# Fitting a helical minibinder to a SnoaL-like domain

A methionine on the last helix of the target, a SnoaL-like domain-containing protein, offers a binder a long, flexible, nonpolar side chain. Around it lie an arginine on the same helix, a loop bearing a leucine and consecutive prolines, and a glutamate from another loop.

Target sequence: MDTKTLIATYFEAFNAGQTDRMLDLLHDEVEHHVNEGQIRKGKDLFARFNAHMTECYRENLTDMVIFANEAGDRAAAEFVVNGTYLSTDEGLPPANGQTYRLPAGSFFTIRDGKISRVTTYYNLADWMRQVAG

Starting binder, 71 residues: MSRAELEREKRRLEDLIRRLKPQIRRAERMIARAKKEGKDYTFLSIVLAIMKEILAEARQELAEVRAQLGQ

Computed backbone of the complex, before any changes:
Amino acid sequence: MDTKTLIATYFEAFNAGQTDRMLDLLHDEVEHHVNEGQIRKGKDLFARFNAHMTECYRENLTDMVIFANEAGDRAAAEFVVNGTYLSTDEGLPPANGQTYRLPAGSFFTIRDGKISRVTTYYNLADWMRQVAG
Amino acid sequence: MSRAELEREKRRLEDLIRRLKPQIRRAERMIARAKKEGKDYTFLSIVLAIMKEILAEARQELAEVRAQLGQ
């Protein structure tokens, strides 16, 4: 309902591993703009991406600050990803239980009381240097 | 940097180089396969470029460490 509360609830669900709660907050036509990746449309692709991430990584988001514009149709979040690299994500350096700490930001659009775009940015090279070795 | 610290850094860099090479080759094969199958390989190309940068940096650092050890 309130945009900041919507975004806070989305991240709470992420940290709790509650994918169904996250999906309920998304618009049916949600766009997922993955860092350095293709834009994915719809809840099915969003869910598949989250399942893959959960297979390879365990992540907890901290130091969260949420912003929204006056109209409530745009939001941003600044946070830190605290993660463990559990299973090799194909094409990336091998997983060996490495931990990492990664500053990140996400940007959102809201339509009809639902999140209609999630864009996430982080420094991929920084992450790769942390997990490579 | 002490000699003990240099020897630890040398071993770290040697191990890193040894581990990166097969991962670079794997990424290259995955990209080649994606091209043949008409699949997108943009993300993997970025990953490959970063691994090559890490490898080049590791080789440069190893040469510097070896020079400080008199090797």
């Amino acid at each position: 309902m309130d945009t900041k509360t919507l975004i806070a609830t989305y991240f709470e669900a992420f940290n709790a591993g509650q994918t169904d709660r996250m999906l309920d907050l998304l618009h049916d036509e949600v766009e997922h703009h993955v860092n350095e990746g293709q834009i994915r449309k719809g809840k099915d692709l969003f869910a598949r991406f989250n399942a893959h991430m959960t297979e390879c990584y365990r992540e907890n988001l901290t130091d969260m600050v949420i912003f929204a514009n006056e109209a409530g149709d745009r939001a941003a979040a600044e946070f830190v990803v605290n993660g463990t690299y559990l299973s090799t994500d194909e094409g990336l350096p091998p997983a060996n239980g490495q931990t990492y700490r990664l500053p990140a930001g996400s940007f959102f659009t809201i339509r009809d009381g639902k999140i209609s775009r999630v864009t996430t940015y982080y420094n991929l090279a920084d992450w790769m240097r942390q997990v490579a070795g | 940097m002490s000699r003990a610290e240099l020897e630890r850094e040398k071993r770290r860099l040697e191990d890193l180089i040894r581990r990166l090479k097969p991962q670079i080759r794997r990424a290259e094969r995955m990209i080649a396969r994606a091209k043949k199958e008409g699949k997108d390989y943009t993300f993997l190309s970025i990953v490959l470029a970063i691994m090559k940068e890490i490898l080049a940096e590791a080789r440069q650092e190893l040469a510097e460490v070896r020079a400080q050890l008199g090797q």

All structures and binding outcomes here are computational predictions, and none comes from an experiment.

The binder's second helix lays F43, I46, V47, I50 and I54 across the site, with V47, I50 and I54 meeting that methionine, target M128. Binder E57 forms a salt bridge with target R129. The first helix contributes L16, R19, Q23 and M30. Each design below is compared with its parent, the best design up to that point.

## 1. V to D at position 47

The design ranks far worse. In the parent, V47 on the second helix nestles against target L92 and M128, whereas the aspartate variant cannot be placed reliably. The likely cost is stripping water from a charged group in a nonpolar patch. V47 stays.

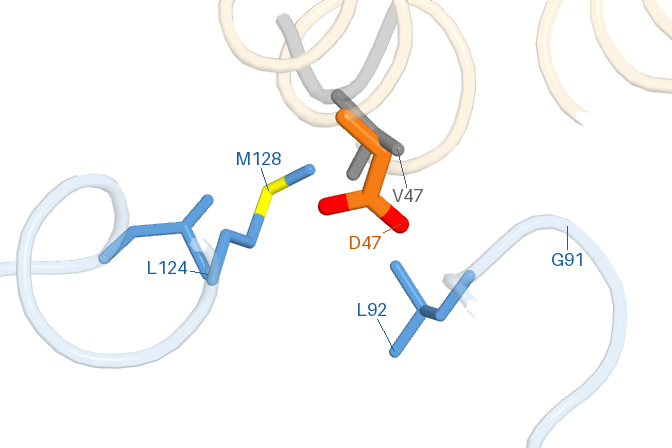
V to D at position 47, overlaid on the parent's pose, with the old side chain gray, the new one orange, and target G91, L92, L124 and M128 blue. Only one of the repeated predictions is pictured each time, with dashes for its possible hydrogen bonds; the description keeps to bonds found in a majority of the models.

## 2. F to D at position 43

The predicted effect is strongly negative. F43 spans target E36 and L92, but aspartate reaches only E36, and binder I46 loses its own contact with that glutamate. Removing a broad nonpolar surface and bringing like charges together probably both hurt. The mutation is dropped.

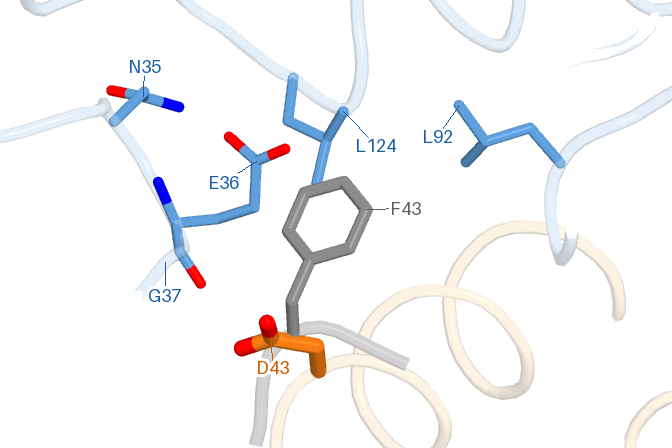
F to D at position 43, beside target E36, L92 and L124.

## 3. R to Y at position 12

This design ranks about level with the parent. R12, on the first helix, grazes the target's last residue, G133, and tyrosine rests against it more fully. A terminal glycine offers little surface, which may be why the closer fit earns nothing. R12 remains.

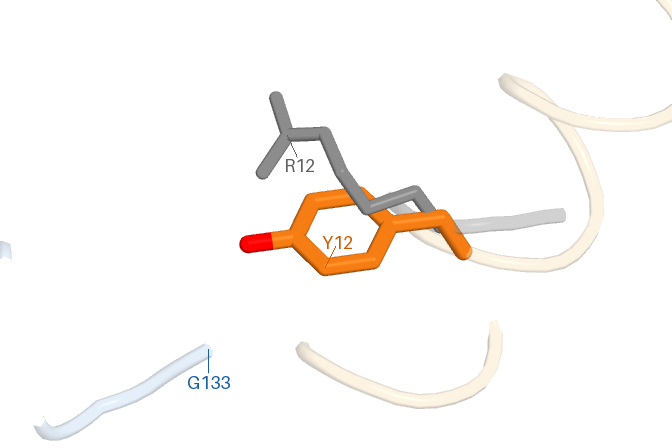
R to Y at position 12, near target G133.

## 4. Q to K at position 23

Lysine ranks far worse and is discarded. Both side chains lie against target P94 from the first helix, so the contacts do not explain the drop. One possibility is that a full charge is poorly tolerated beside the nonpolar proline ring.

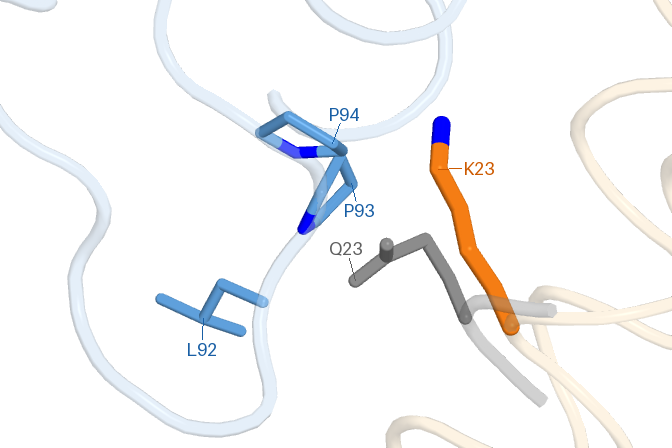
Q to K at position 23, with target L92, P93 and P94.

## 5. D to E at position 40

The predicted effect is neutral. From the loop between the binder's helices, either acid only brushes target Q38. The extra methylene preserves the charge and finds no new partner, and the parent stands.

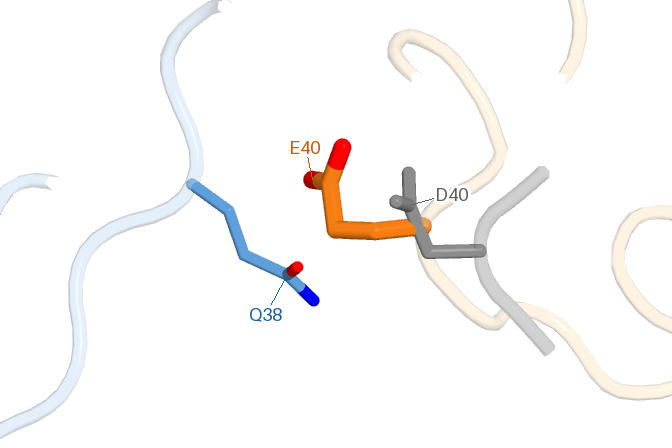
D to E at position 40, next to target Q38.

## 6. E to P at position 57

Here the predicted effect is negative. The salt bridge to target R129 disappears, and proline makes no lasting contact of its own. Farther away, binder Q23 picks up target L92 while binder F43 loses it. Proline lacks a backbone NH and may also distort the second helix, so the loss cannot be assigned to charge alone. E57 is retained.

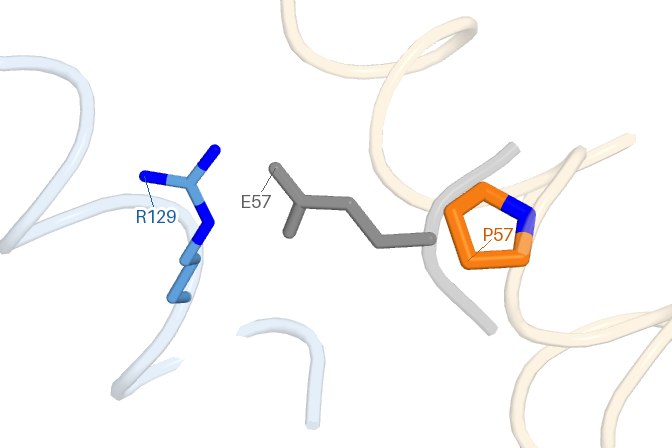
E to P at position 57, opposite target R129.

## 7. I to V at position 50

Valine ranks worse. I50, midway along the second helix, covers target L124, A125 and M128, and the shorter side chain no longer reaches L124. Isoleucine's extra carbon appears to fill useful space between the helices, and I50 stays.

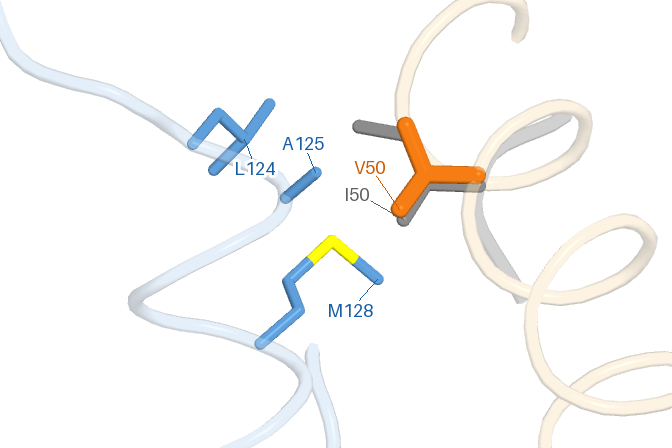
I to V at position 50, against target L124, A125 and M128.

## 8. E to Q at position 53

The design ranks better and becomes the parent. Glutamate and glutamine alike only skim target R129 from the second helix, so direct contacts leave the gain unexplained. Removing a charge one turn from binder E57 might ease repulsion within the helix.

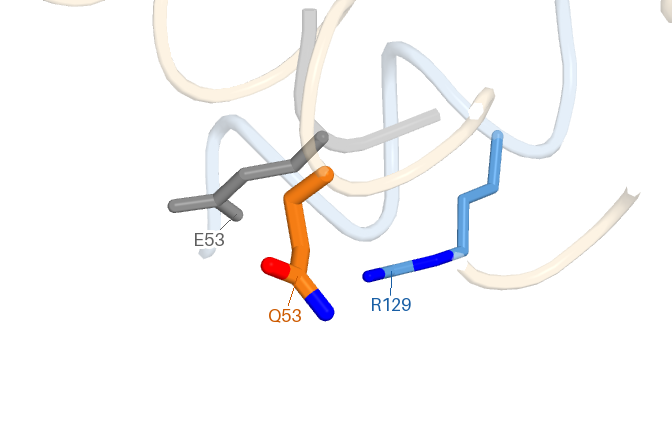
E to Q at position 53, near target R129.

## 9. Q to W at position 23

The ranking hardly moves. In this parent Q23 touches target P93 and P94, and tryptophan extends that reach to L92, M128 and A132. Meanwhile binder F43 loses the contact it now makes with target L124. Gains and losses may cancel, and Q23 is kept.

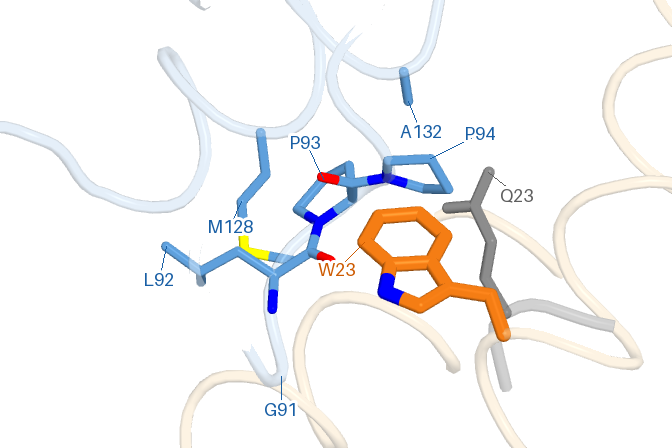
Q to W at position 23, among target L92, P93, P94, M128 and A132.

## 10. V to F at position 47

Phenylalanine has a large negative predicted effect. Valine's fit against target L92 and M128 gives way to a complex with no dependable arrangement. The ring is presumably too bulky, which together with the aspartate result suggests a need for something both compact and nonpolar. The parent is unchanged.

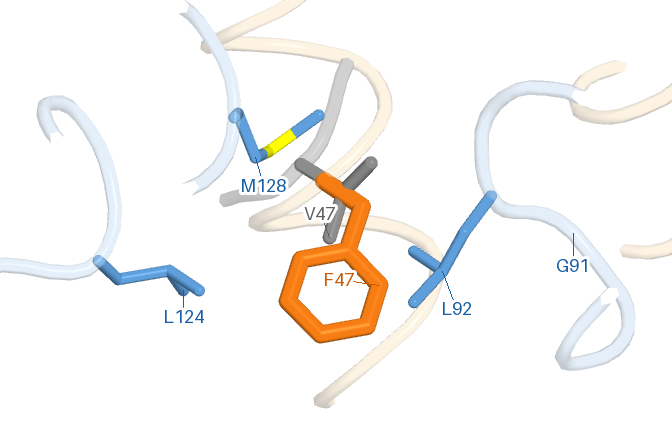
V to F at position 47, with target G91, L92, L124 and M128.

## 11. F to H at position 43

Histidine ranks far worse and is set aside. F43 presses on target E36, L92 and L124, all of which the smaller, more polar ring merely grazes. Binder L44 also parts from target G91, and binder M51 from target P93. Aromatic character alone seems insufficient to keep this stretch of helix seated.

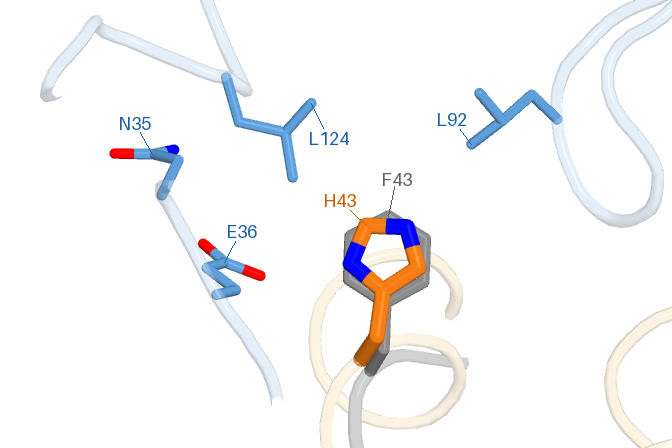
F to H at position 43, facing target E36, L92 and L124.

## 12. I to V at position 46

There is essentially no predicted effect. Valine preserves the contact with target E36, although binder M51 slips off target P93. The shortening that costs something at position 50 is tolerated here, perhaps because this side chain still reaches its partner. I46 stays.

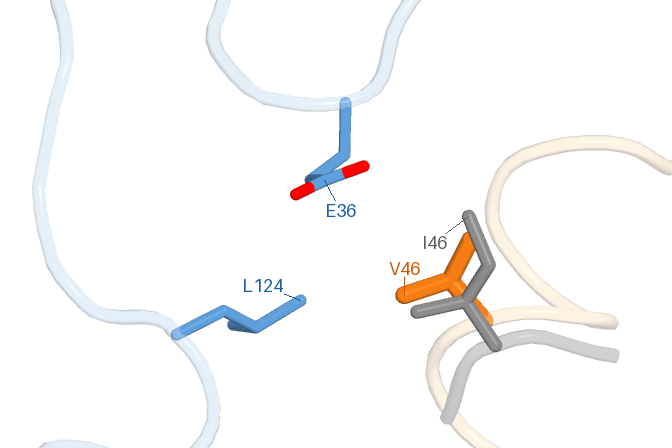
I to V at position 46, beside target E36 and L124.

## 13. F to V at position 43

This design ranks worse, so F43 remains. Valine holds on to target E36 but falls short of L92 and L124. Binder L44 and M51 again lose target G91 and P93, respectively. The penalty is milder than with aspartate or histidine, suggesting that both nonpolar character and size matter.

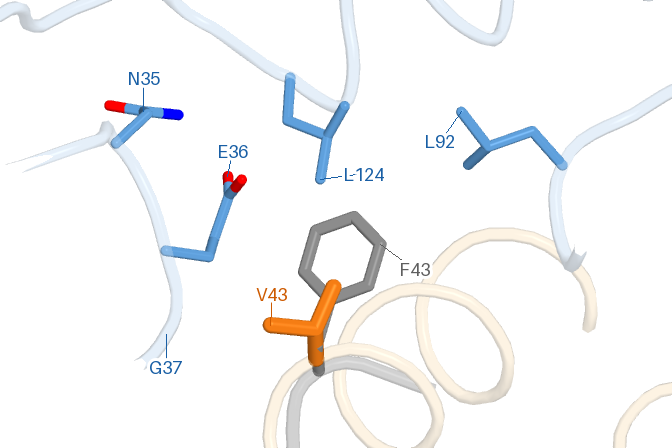
F to V at position 43, near target E36, L92 and L124.

## 14. M to Y at position 51

The predicted effect is positive, and Y51 is carried forward with Q53. Like methionine, tyrosine reaches from the second helix to target P93 and M128. Binder Q23 gives up target P93, and binder L44 gives up target G91. With no new partners to explain the gain, a plausible reason is shape: a flat, rigid ring fits well against proline and methionine.

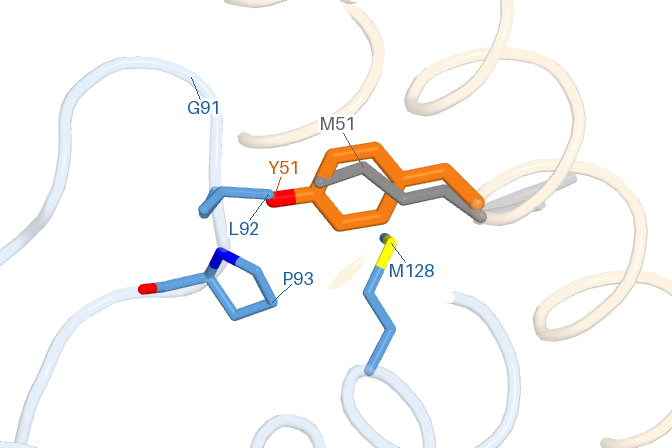
M to Y at position 51, with target G91, L92, P93 and M128.

## 15. R to T at position 19

Threonine ranks about the same as the parent. R19, on the first helix, donates a hydrogen bond to the backbone of target A132, which threonine scarcely reaches. That bond seems to contribute little, perhaps because water competes for it at the edge of the site. R19 is kept.

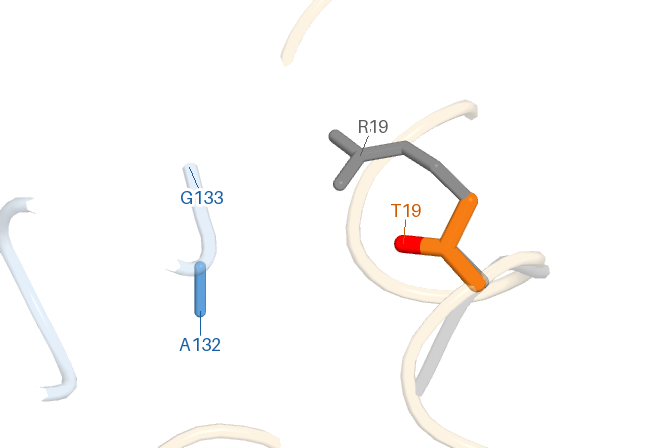
R to T at position 19, beside target A132 and G133.

## 16. Y to A at position 51

The mutation has a negative predicted effect. Alanine loses target P93 and retains only a glancing touch on M128. Binder Q23 regains P93, while binder I46 loses target E36. A methyl group probably leaves empty much of the space that the ring fills, and Y51 stays.

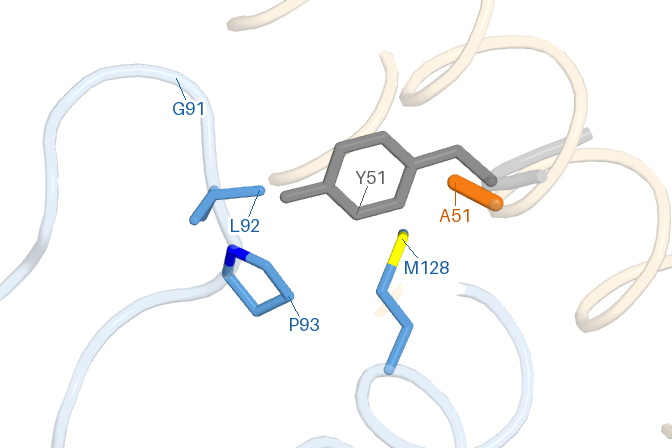
Y to A at position 51, facing target G91, L92, P93 and M128.

## 17. Q to W at position 23

On the current parent, tryptophan ranks better and is adopted. Q23 touches only target P94, whereas W23 covers P93, P94 and A132. Binder R12 also settles against target G133 and hydrogen-bonds to its backbone.

The same mutation is neutral in design 9, whose parent differs only in having M51. This time binder F43 keeps target L124, and the indole does not extend to L92 or M128. Y51 may steer it into a position that better suits its neighbors.

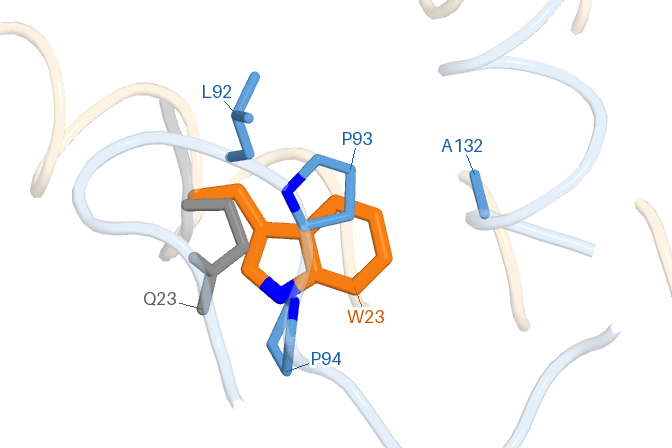
Q to W at position 23, alongside target L92, P93, P94 and A132.

## 18. I to Q at position 50

Glutamine ranks worse and is not kept. Like valine, it maintains target A125 and M128 but misses L124. The shared loss suggests that reaching L124 matters here, and a polar amide in nonpolar surroundings may add to the cost.

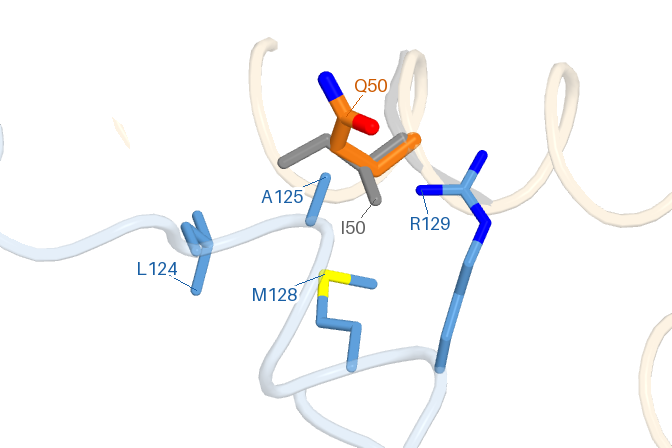
I to Q at position 50, opposite target L124, A125, M128 and R129.

## 19. F to Y at position 43

The predicted effect is negligible, and F43 stays. Tyrosine lies against target E36 and L124 but lets go of L92. Among the replacements tried here, it alone preserves the six-membered ring and the ranking, which suggests that the broad ring matters more than the particular contact with L92.

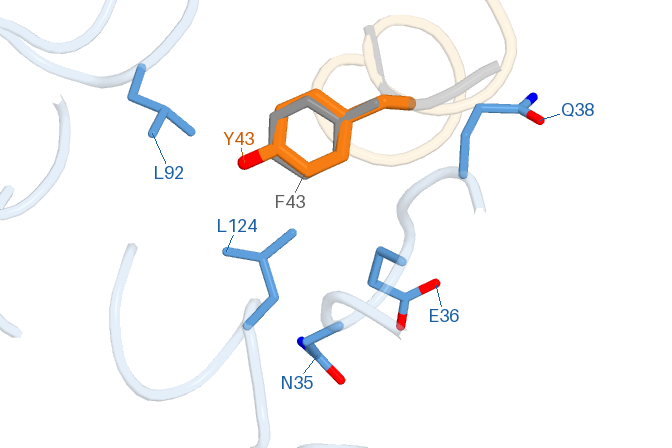
F to Y at position 43, with target E36, Q38, L92 and L124.

## The resulting binder

The best design is design 17: MSRAELEREKRRLEDLIRRLKPWIRRAERMIARAKKEGKDYTFLSIVLAIYKQILAEARQELAEVRAQLGQ

It ranks far better than the start and combines E to Q at position 53, M to Y at position 51 and Q to W at position 23. Its interface is predicted with confidence. In this model, binder Y51 also rests on target L92 and hydrogen-bonds to the backbone of G91 and L92, while binder D40 hydrogen-bonds to target Q38.

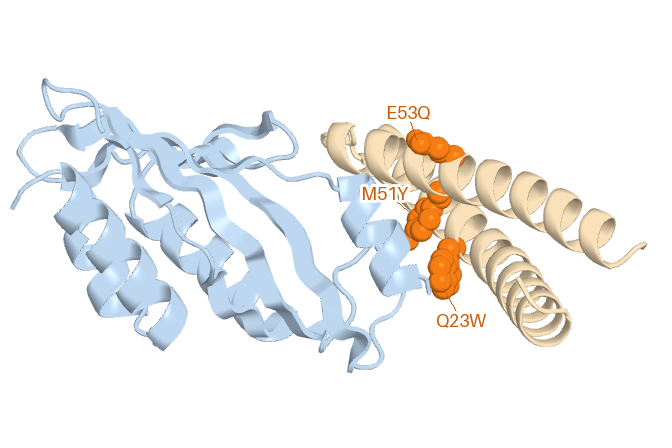
The whole final complex, with the target pale blue, the binder pale orange and the side chains that differ from the start as orange spheres.

## What this target wants

The predictions favor a closely fitted nonpolar face on the binder's second helix, set against target L92, P93, L124 and M128. That means phenylalanine or tyrosine at position 43, compact valine at 47, isoleucine at 50 and tyrosine at 51. With Y51 present, tryptophan at 23 is favored over the target's prolines. Near target R129, the preferred binder residues are glutamine at 53 and glutamate at 57. Positions 12, 19, 40 and 46 each tolerate the one substitution tried.

The changes to avoid, according to these predictions, are aspartate at 43 or 47, lysine at 23, a bulky ring at 47, smaller or more polar side chains at 50, loss of the six-membered ring at 43 or 51, and proline at 57.